Researcher: The surface this nanobody covers is a mostly helical face of a bacterial RelE/ParE family toxin, from a type II toxin-antitoxin system, with greasy side chains bordered by charged ones.

The target is: MRPIQKLELVLTDTAKSDLRAIGKFIAKDNPKAASDFMLELVNKLFSLAENGVTGPSRDHVRKNFRGFPYRNRCFYFWSIDNQMVVVRILDGHQDIASQDFPTTYS

The starting nanobody is: QVQLQESGGGLVQAGGSLRLSCAVSGINIKYALMYWYRQAPGKQRELVAIIFFFDIAEYADSAKGRFTISRDNTKNTVYLQMDNLKPEDTAVYYCNAETLSGEYWGQGTQVTVSS

Predicted structure:
């Protein structure tokens, strides 16, 4: 079994917008809860990139696109070489079919 | 131990500029939310600026267009560039770090803007 490589965490502009929107929505009612939640989300993303999310399954890896649920959100990201590229951060209850996700690139 | 050390305050005439620095040791600011607050005599401490992850910044209305928050993760340092200063900007400015393990404050740096 090969050692898991540390990945560079990269957010697309769309993922940055998702993150900002999550923070603004919560901050309307509770600024401290917003900062706590942002700390949890982003530190989890760093942990995933640093510890690797790739599993031993070759069928899953062939697509290079993954969803990772965390704290009622889902991180959608592409793993390419040295990078974990986060493309969206969405509510965990949102219908994936109603969102524009890249299925073959980015 | 975590230490936040502000510097760059002082006396400046209205219309002038100052650059505050917050040098951080004991934590890596890459994983933190970093804030500048200020407190004028007899007033409650108020938020001035926030720098989020990936250098996303937000400002209080009183600071927009005049102040710029930034950071250098390689120096573990946060900055506040303050331009077109006004007497009402006179306050002690505090650096604040929020992390998963706790919240940390600097001792503050005095900014005094004379007319």
């Amino acid at each position: 079994m090969r050692p898991i490589q540390k990945l560079e965490l990269v957010l697309t502009d769309t993922a940055k917008s998702d993150l900002r929107a999550i923070g603004k929505f919560i901050a309307k009612d509770n600024p401290k809860a917003a900062s706590d939640f942002m700390l949890e989300l982003v530190n989890k993303l760093f942990s995933l990139a640093e510890n690797g999310v790739t599993g031993p399954s070759r069928d899953h890896v062939r697509k290079n696109f993954r969803g990772f649920p965390y704290r009622n959100r889902c991180f959608y990201f592409w793993s390419i070489d040295n990078q974990m590229v986060v493309v969206r951060i969405l509510d965990g209850h949102q219908d994936i079919a109603s969102q524009d996700f890249p299925t073959t690139y980015s | 131990q975590v230490q936040l050390q502000e510097s760059g305050g002082g006396l400046v005439q209205a219309g002038g500029s100052l650059r505050l620095s917050c040098a951080v040791s004991g934590i890596n600011i890459k994983y933190a939310l970093m804030y500048w607050y200020r407190q004028a005599p007899g007033k409650q401490r108020e938020l001035v600026a926030i720098i989020f992850f990936f250098d996303i910044a937000e400002y209080a209305d009183s600071a927009k267009g005049r102040f710029t928050i930034s950071r250098d993760n390689t120096k573990n340092t946060v900055y506040l560039q303050m331009d077109n200063l006004k007497p009402e900007d006179t306050a002690v400015y505090y650096c604040n770090a929020e992390t998963l393990s706790g919240e940390y404050w600097g001792q503050g740096t005095q900014v005094t803007v004379s007319s």

Modeller: Every structure and binding outcome here is computed, and none is measured. Numbering runs sequentially along each chain, without an antibody scheme.

Researcher: In CDR1, the binder's L33 rests against target S35 and L39. What does L33→F do?

Modeller: The mutant ranks far worse, so the starting sequence remains the working design. No reliable pose emerges, and the ring may be hard to accommodate in this setting.

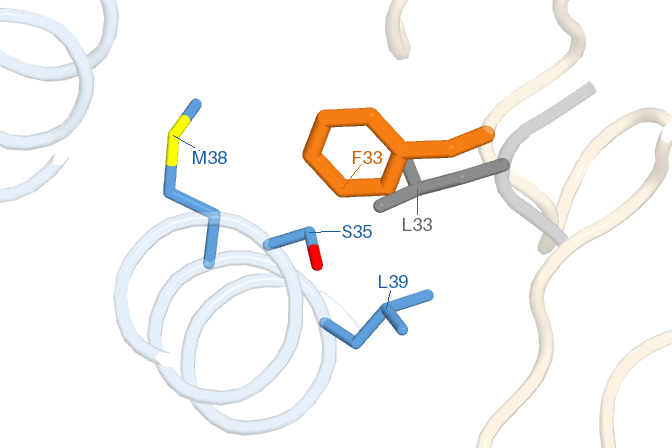
L33→F beside target S35, M38 and L39, with the old side chain gray, the new one orange and target residues blue. Each close-up shows one of several predicted models, with close polar atoms joined by dashes; only those that persist from model to model count as bonds in the text.

Researcher: What about F54→P with T99→A? In CDR2, F54 touches target L9, L11, K16, L19, V42 and F46, while T99 in CDR3 only grazes L39.

Modeller: The pair is predicted to strengthen binding and enters the working design. Proline touches just L11 and K16, and alanine still grazes L39. The binder's F52 gains target M38, and its F53 trades L39 for L9 and L11. The loop may settle better, though neither edit can be credited alone.

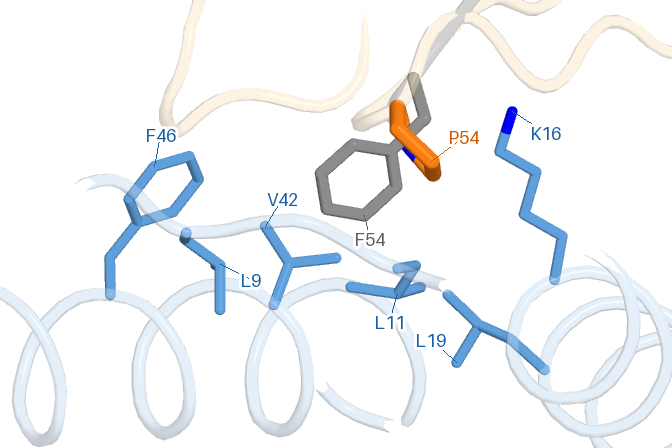
F54→P among target L9, L11, K16, L19, V42 and F46.

Researcher: CDR3's E98 forms a salt bridge with target K32 but lies near the acidic D36. And E98→K?

Modeller: It is expected to enhance affinity, and it is kept. Lysine pairs with D36 and hydrogen-bonds to target S35, although it sits near K32. Relieving the repulsion from D36 seems to outweigh that cost.

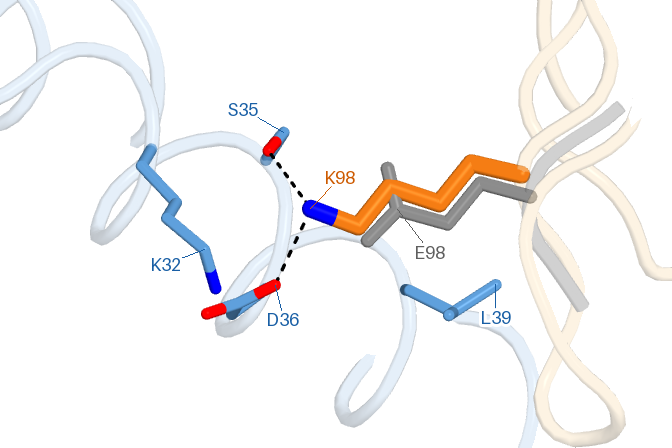
E98→K near target K32, S35 and D36.

Researcher: With that lysine touching target S35 and D36, how does K98→R compare?

Modeller: It ranks about level, so lysine stays. Arginine retains the S35 hydrogen bond, and the binder's Y35 adds another, but the D36 bridge goes. Avoiding a negative charge here may matter more than that particular bridge.

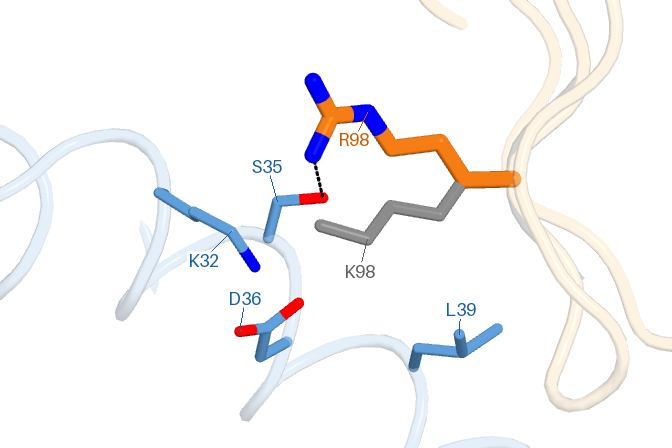
K98→R near target K32, S35 and D36.

Researcher: Take K30→R with P54→F. CDR1's K30 lies on target F46 and pairs with E50, and P54 touches L11 and K16.

Modeller: This mutant is far inferior by the score and is dropped. Arginine keeps F46 but loses E50. Phenylalanine regains much of its hydrophobic patch, while the binder's F52 loses target L19 and M38. The large ring may displace its neighbours, but the two edits' effects cannot be separated.

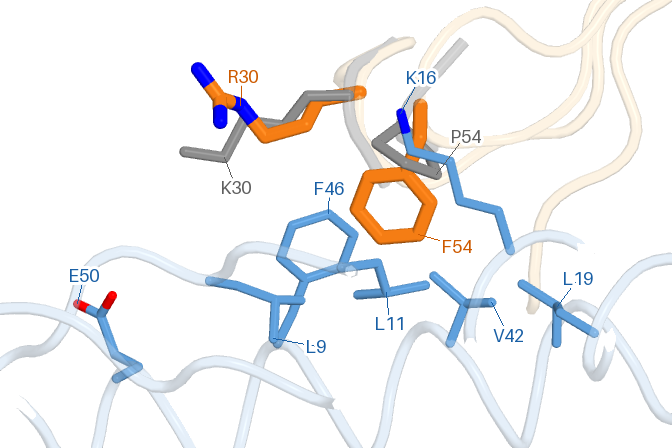
P54→F and K30→R with target L11, L19, V42, F46 and E50.

Researcher: The binder's Y31 in CDR1 touches target F46 and E50, hydrogen-bonding to E50 and, through its backbone, to N43. What comes of Y31→I?

Modeller: It is predicted to weaken binding, so tyrosine stays. Isoleucine keeps F46 and N43, but both it and the binder's K30 lose E50. The tyrosine hydroxyl probably helps secure this edge.

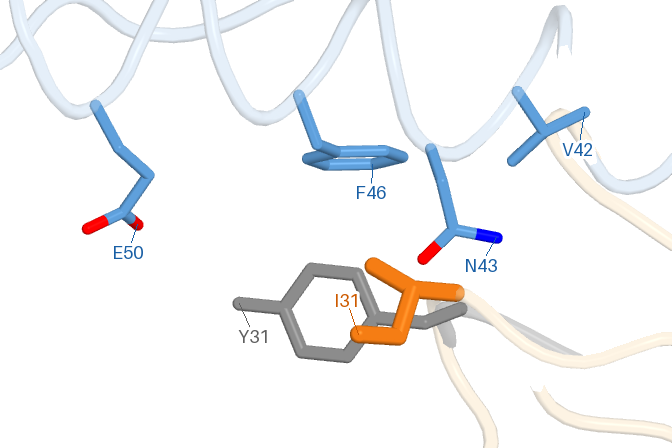
Y31→I near target N43, F46 and E50.

Researcher: CDR2's I56 lies along target K16, L19 and R20. What happens with I56→E?

Modeller: The mutant ranks worse and is set aside. Glutamate forms salt bridges with K16 and R20 but gives up packing against L19 and R20. Exposed charge pairs, which compete with water, apparently cannot replace that nonpolar contact.

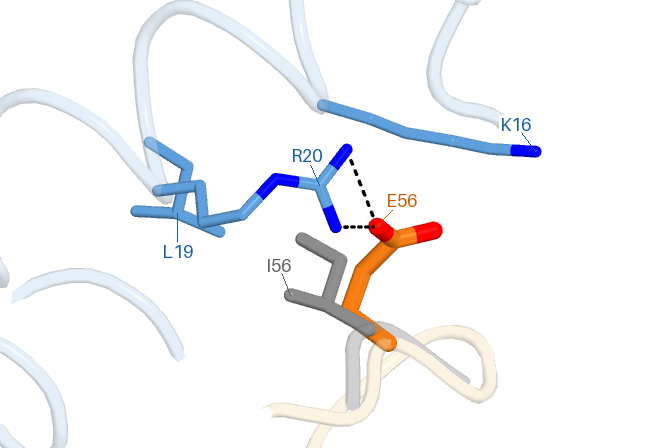
I56→E beside target K16, L19 and R20.

Researcher: In CDR3, L100 meets target L39 and N43. And L100→W?

Modeller: Predicted affinity is essentially unchanged, and leucine remains. Tryptophan only brushes those two residues, so its extra bulk seems to go unused.

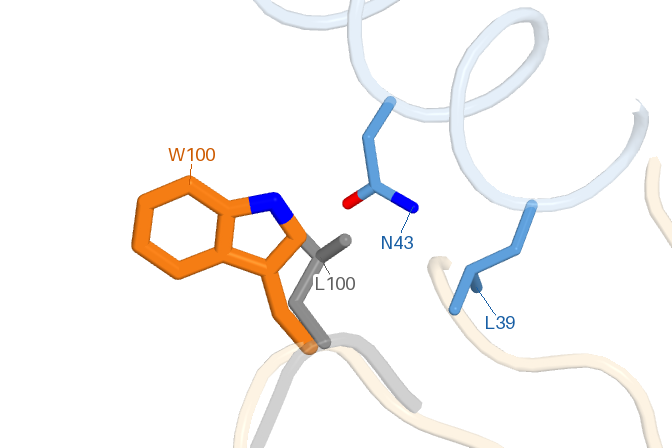
L100→W near target L39 and N43.

Researcher: What about Y31→W, replacing the tyrosine that contacts target N43, F46 and E50?

Modeller: It is expected to reduce affinity sharply and is not kept. Tryptophan reaches target L9 and holds F46 and N43, but neither it nor the binder's K30 engages E50. That loss may contribute, though it does not explain why the drop exceeds isoleucine's.

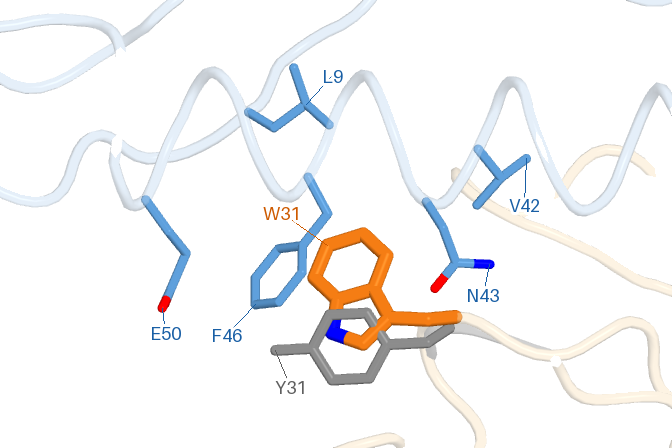
Y31→W among target L9, N43, F46 and E50.

Researcher: And Y31→E, at that same contact with target N43, F46 and E50?

Modeller: This mutant is less likely to bind, by the model, so tyrosine stays. F46 and the backbone bond to N43 survive, but E50 again loses both binder partners. The shared loss suggests that E50 matters in this pose.

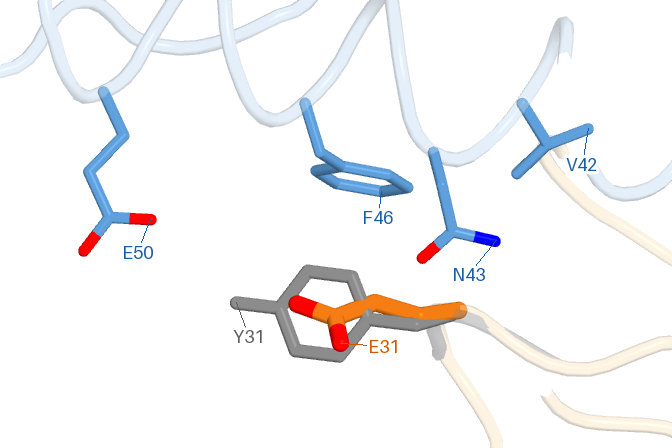
Y31→E near target N43, F46 and E50.

Researcher: How does L100→H fare, where leucine touches target L39 and N43?

Modeller: It ranks much the same and is not adopted. Histidine merely skims L39, which suggests that leucine's packing contributes little.

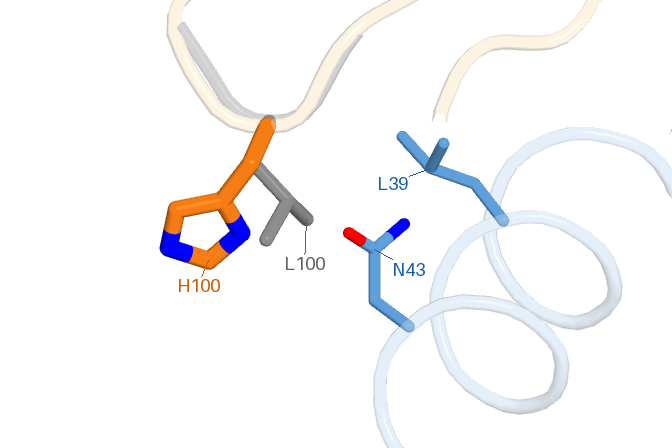
L100→H near target L39 and N43.

Researcher: The binder's A99 hardly reaches target L39. What does A99→N do?

Modeller: The score barely moves, so alanine remains. Asparagine is just as marginal to L39, as one might expect at the interface's fringe.

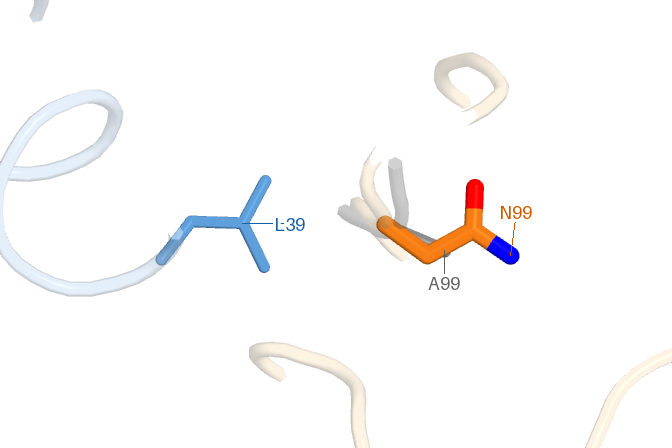
A99→N near target L39.

Researcher: Consider L33→F with A99→R. L33 now touches target S35, M38 and L39, and A99 grazes L39.

Modeller: The mutant is about as likely to bind, by the model, and the working design stands. Phenylalanine meets M38, L39 and V42, arginine grazes L39, and the binder's E58 loses target R20 and K24. So the ring can fit here. The earlier edits or the arginine could account for that.

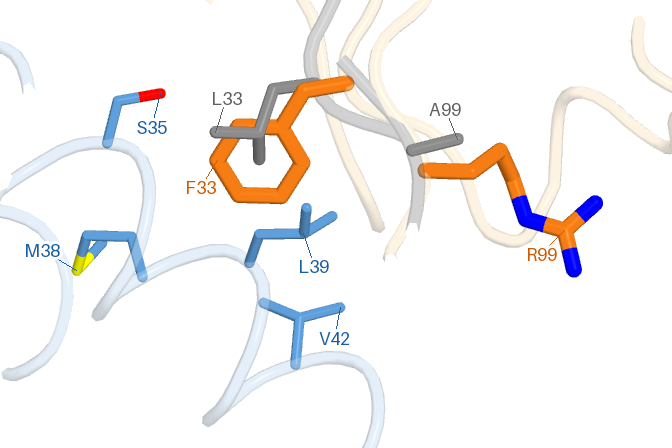
L33→F and A99→R near target S35, M38, L39 and V42.

Researcher: And L100→N, again replacing the leucine against target L39 and N43?

Modeller: No real change in binding is predicted, and leucine is retained. Asparagine touches both only lightly. With three dissimilar replacements tolerated, this position looks permissive.

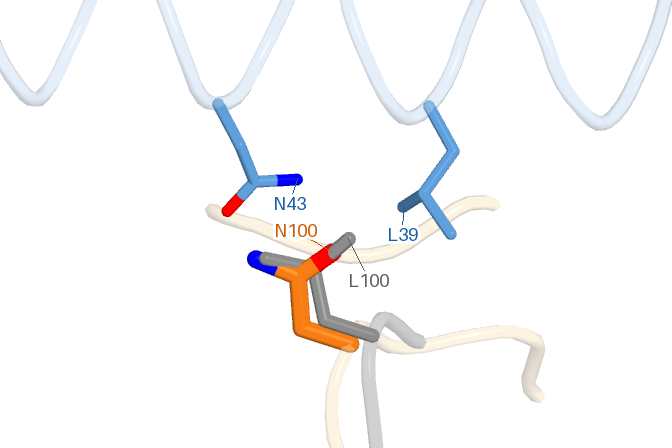
L100→N near target L39 and N43.

Researcher: What about L33→P, where leucine lies against target S35, M38 and L39?

Modeller: It is superior by the score and joins the working design. Proline touches only L39, and the pose shifts. The binder's Y31 gains target V42, its Y35 hydrogen-bonds to target S35, and framework Y37 bonds to target K32. The binder's K30 leaves F46 and E50, and Y31 loses its bond to N43. A compact, rigid residue may let the nanobody seat differently.

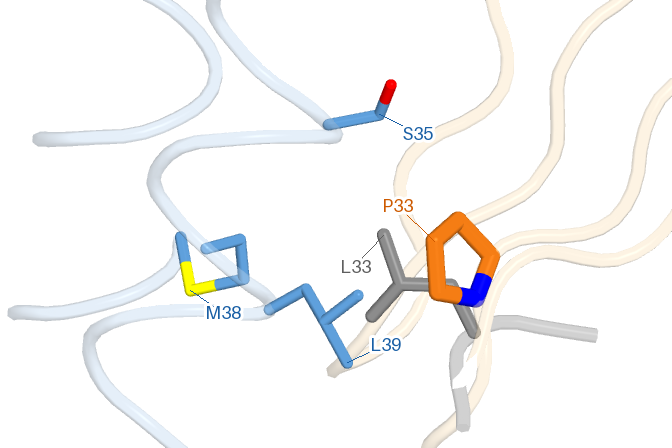
L33→P beside target S35, M38 and L39.

Researcher: The binder's Y31 now rests on target V42 and F46. What does Y31→W do here?

Modeller: It ranks on a par with tyrosine, which stays. Tryptophan keeps both contacts and adds target L11. With no E50 bond left to lose, either ring seems adequate.

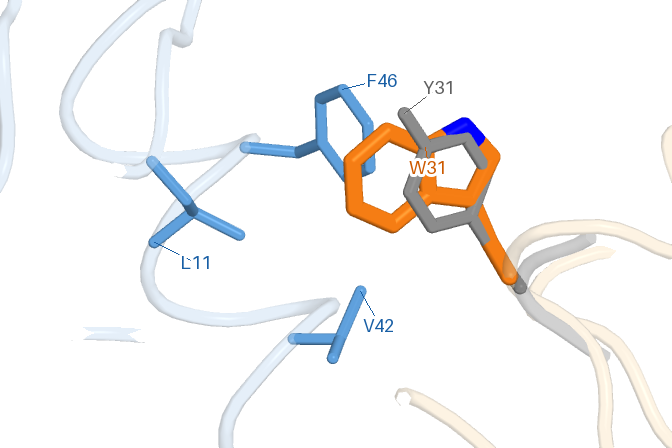
Y31→W beside target L11, V42 and F46.

Researcher: And I56→E, now that the isoleucine lies over target R20, G23 and K24?

Modeller: It is predicted to weaken binding greatly and is discarded. No dependable pose is found. Plausibly, a charged group is a poor cover for the helix surface at G23, despite the basic neighbours.

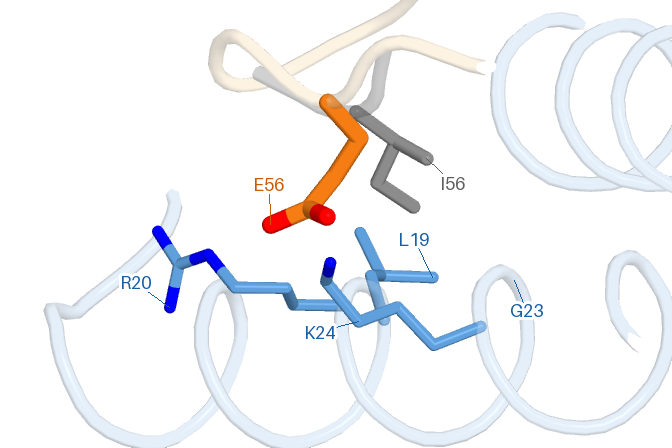
I56→E, overlaid on the earlier design's pose, near target R20, G23 and K24.

Researcher: Take Y31→H with I50→K. Y31 touches target V42 and F46, and CDR2's I50 touches target P31 and K32.

Modeller: The mutant is far less likely to bind, by the model, and neither edit is kept. Its placement is too uncertain to read contacts. Lysine could repel K32 and histidine offers less hydrophobic surface, but either or both may be responsible.

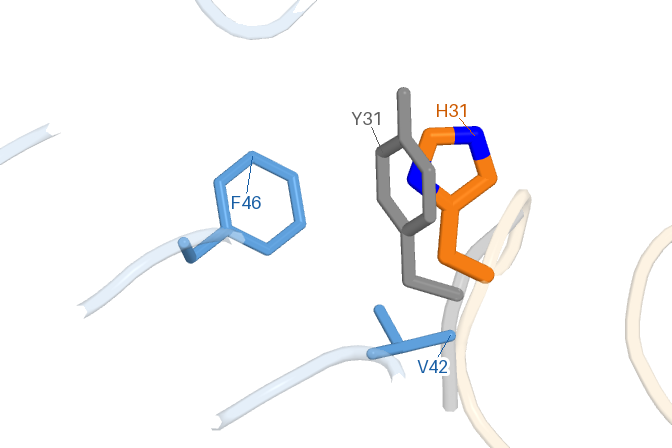
Y31→H, overlaid on the earlier design's pose, near target V42 and F46.

Researcher: What about Y35→D with E58→N? The binder's Y35 touches and hydrogen-bonds to target S35, and CDR2's E58 lies on target A27 and P31.

Modeller: Together they are expected to reduce affinity, so the working design holds. Aspartate trades S35 for a salt bridge with target K32, asparagine keeps only P31, and the binder's I50 loses K32. Lost packing may outweigh the new bridge, though neither edit is isolated.

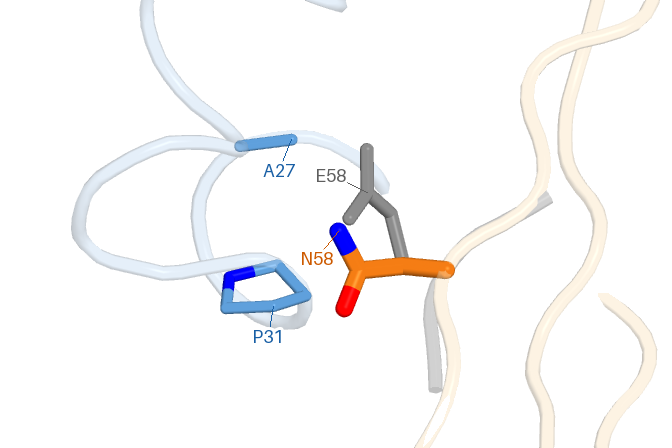
E58→N beside target A27 and P31.

Researcher: Which design is best overall?

Modeller: The one carrying L33→P, F54→P, E98→K and T99→A. It ranks far better than the start, with a confidently predicted interface.

Its sequence is: QVQLQESGGGLVQAGGSLRLSCAVSGINIKYAPMYWYRQAPGKQRELVAIIFFPDIAEYADSAKGRFTISRDNTKNTVYLQMDNLKPEDTAVYYCNAKALSGEYWGQGTQVTVSS

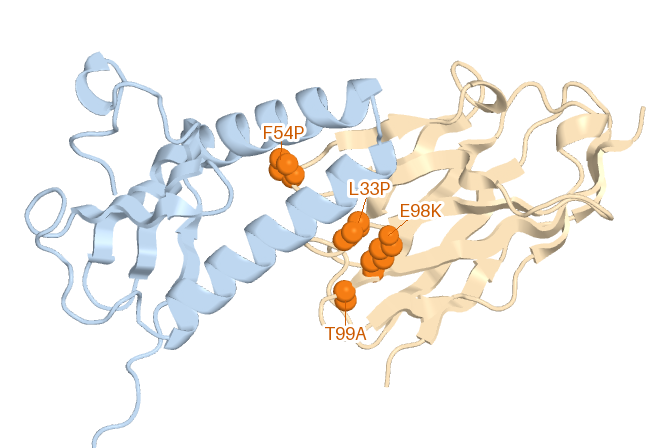
The final complex, with the target pale blue, the binder pale orange and side chains that differ from the start as orange spheres.

Researcher: What does this target want from a binder?

Modeller: The predictions favor hydrophobic coverage of its helices. The binder's F52 covers target G23, A34, S35 and M38, its F53 covers L11, L19 and V42, and a tyrosine or tryptophan at binder position 31 covers V42 and F46. Nonpolar I56 suits target R20, G23 and K24, while I50 lies on target P31 and K32. Proline is favored at binder position 33 and, with its companion edit, at 54.

Around that core, the binder's D55 pairs with target R20, and its Y35 and Y37 hydrogen-bond to target S35 and K32, although these three and the two phenylalanines are never edited alone. Binder position 98 favors a positive charge near target D36, and positions 99 and 100 appear tolerant. The predictions argue against glutamate at 56 or 98, against trading packing for exposed salt bridges, and against assuming that a side chain's effect survives a change of pose.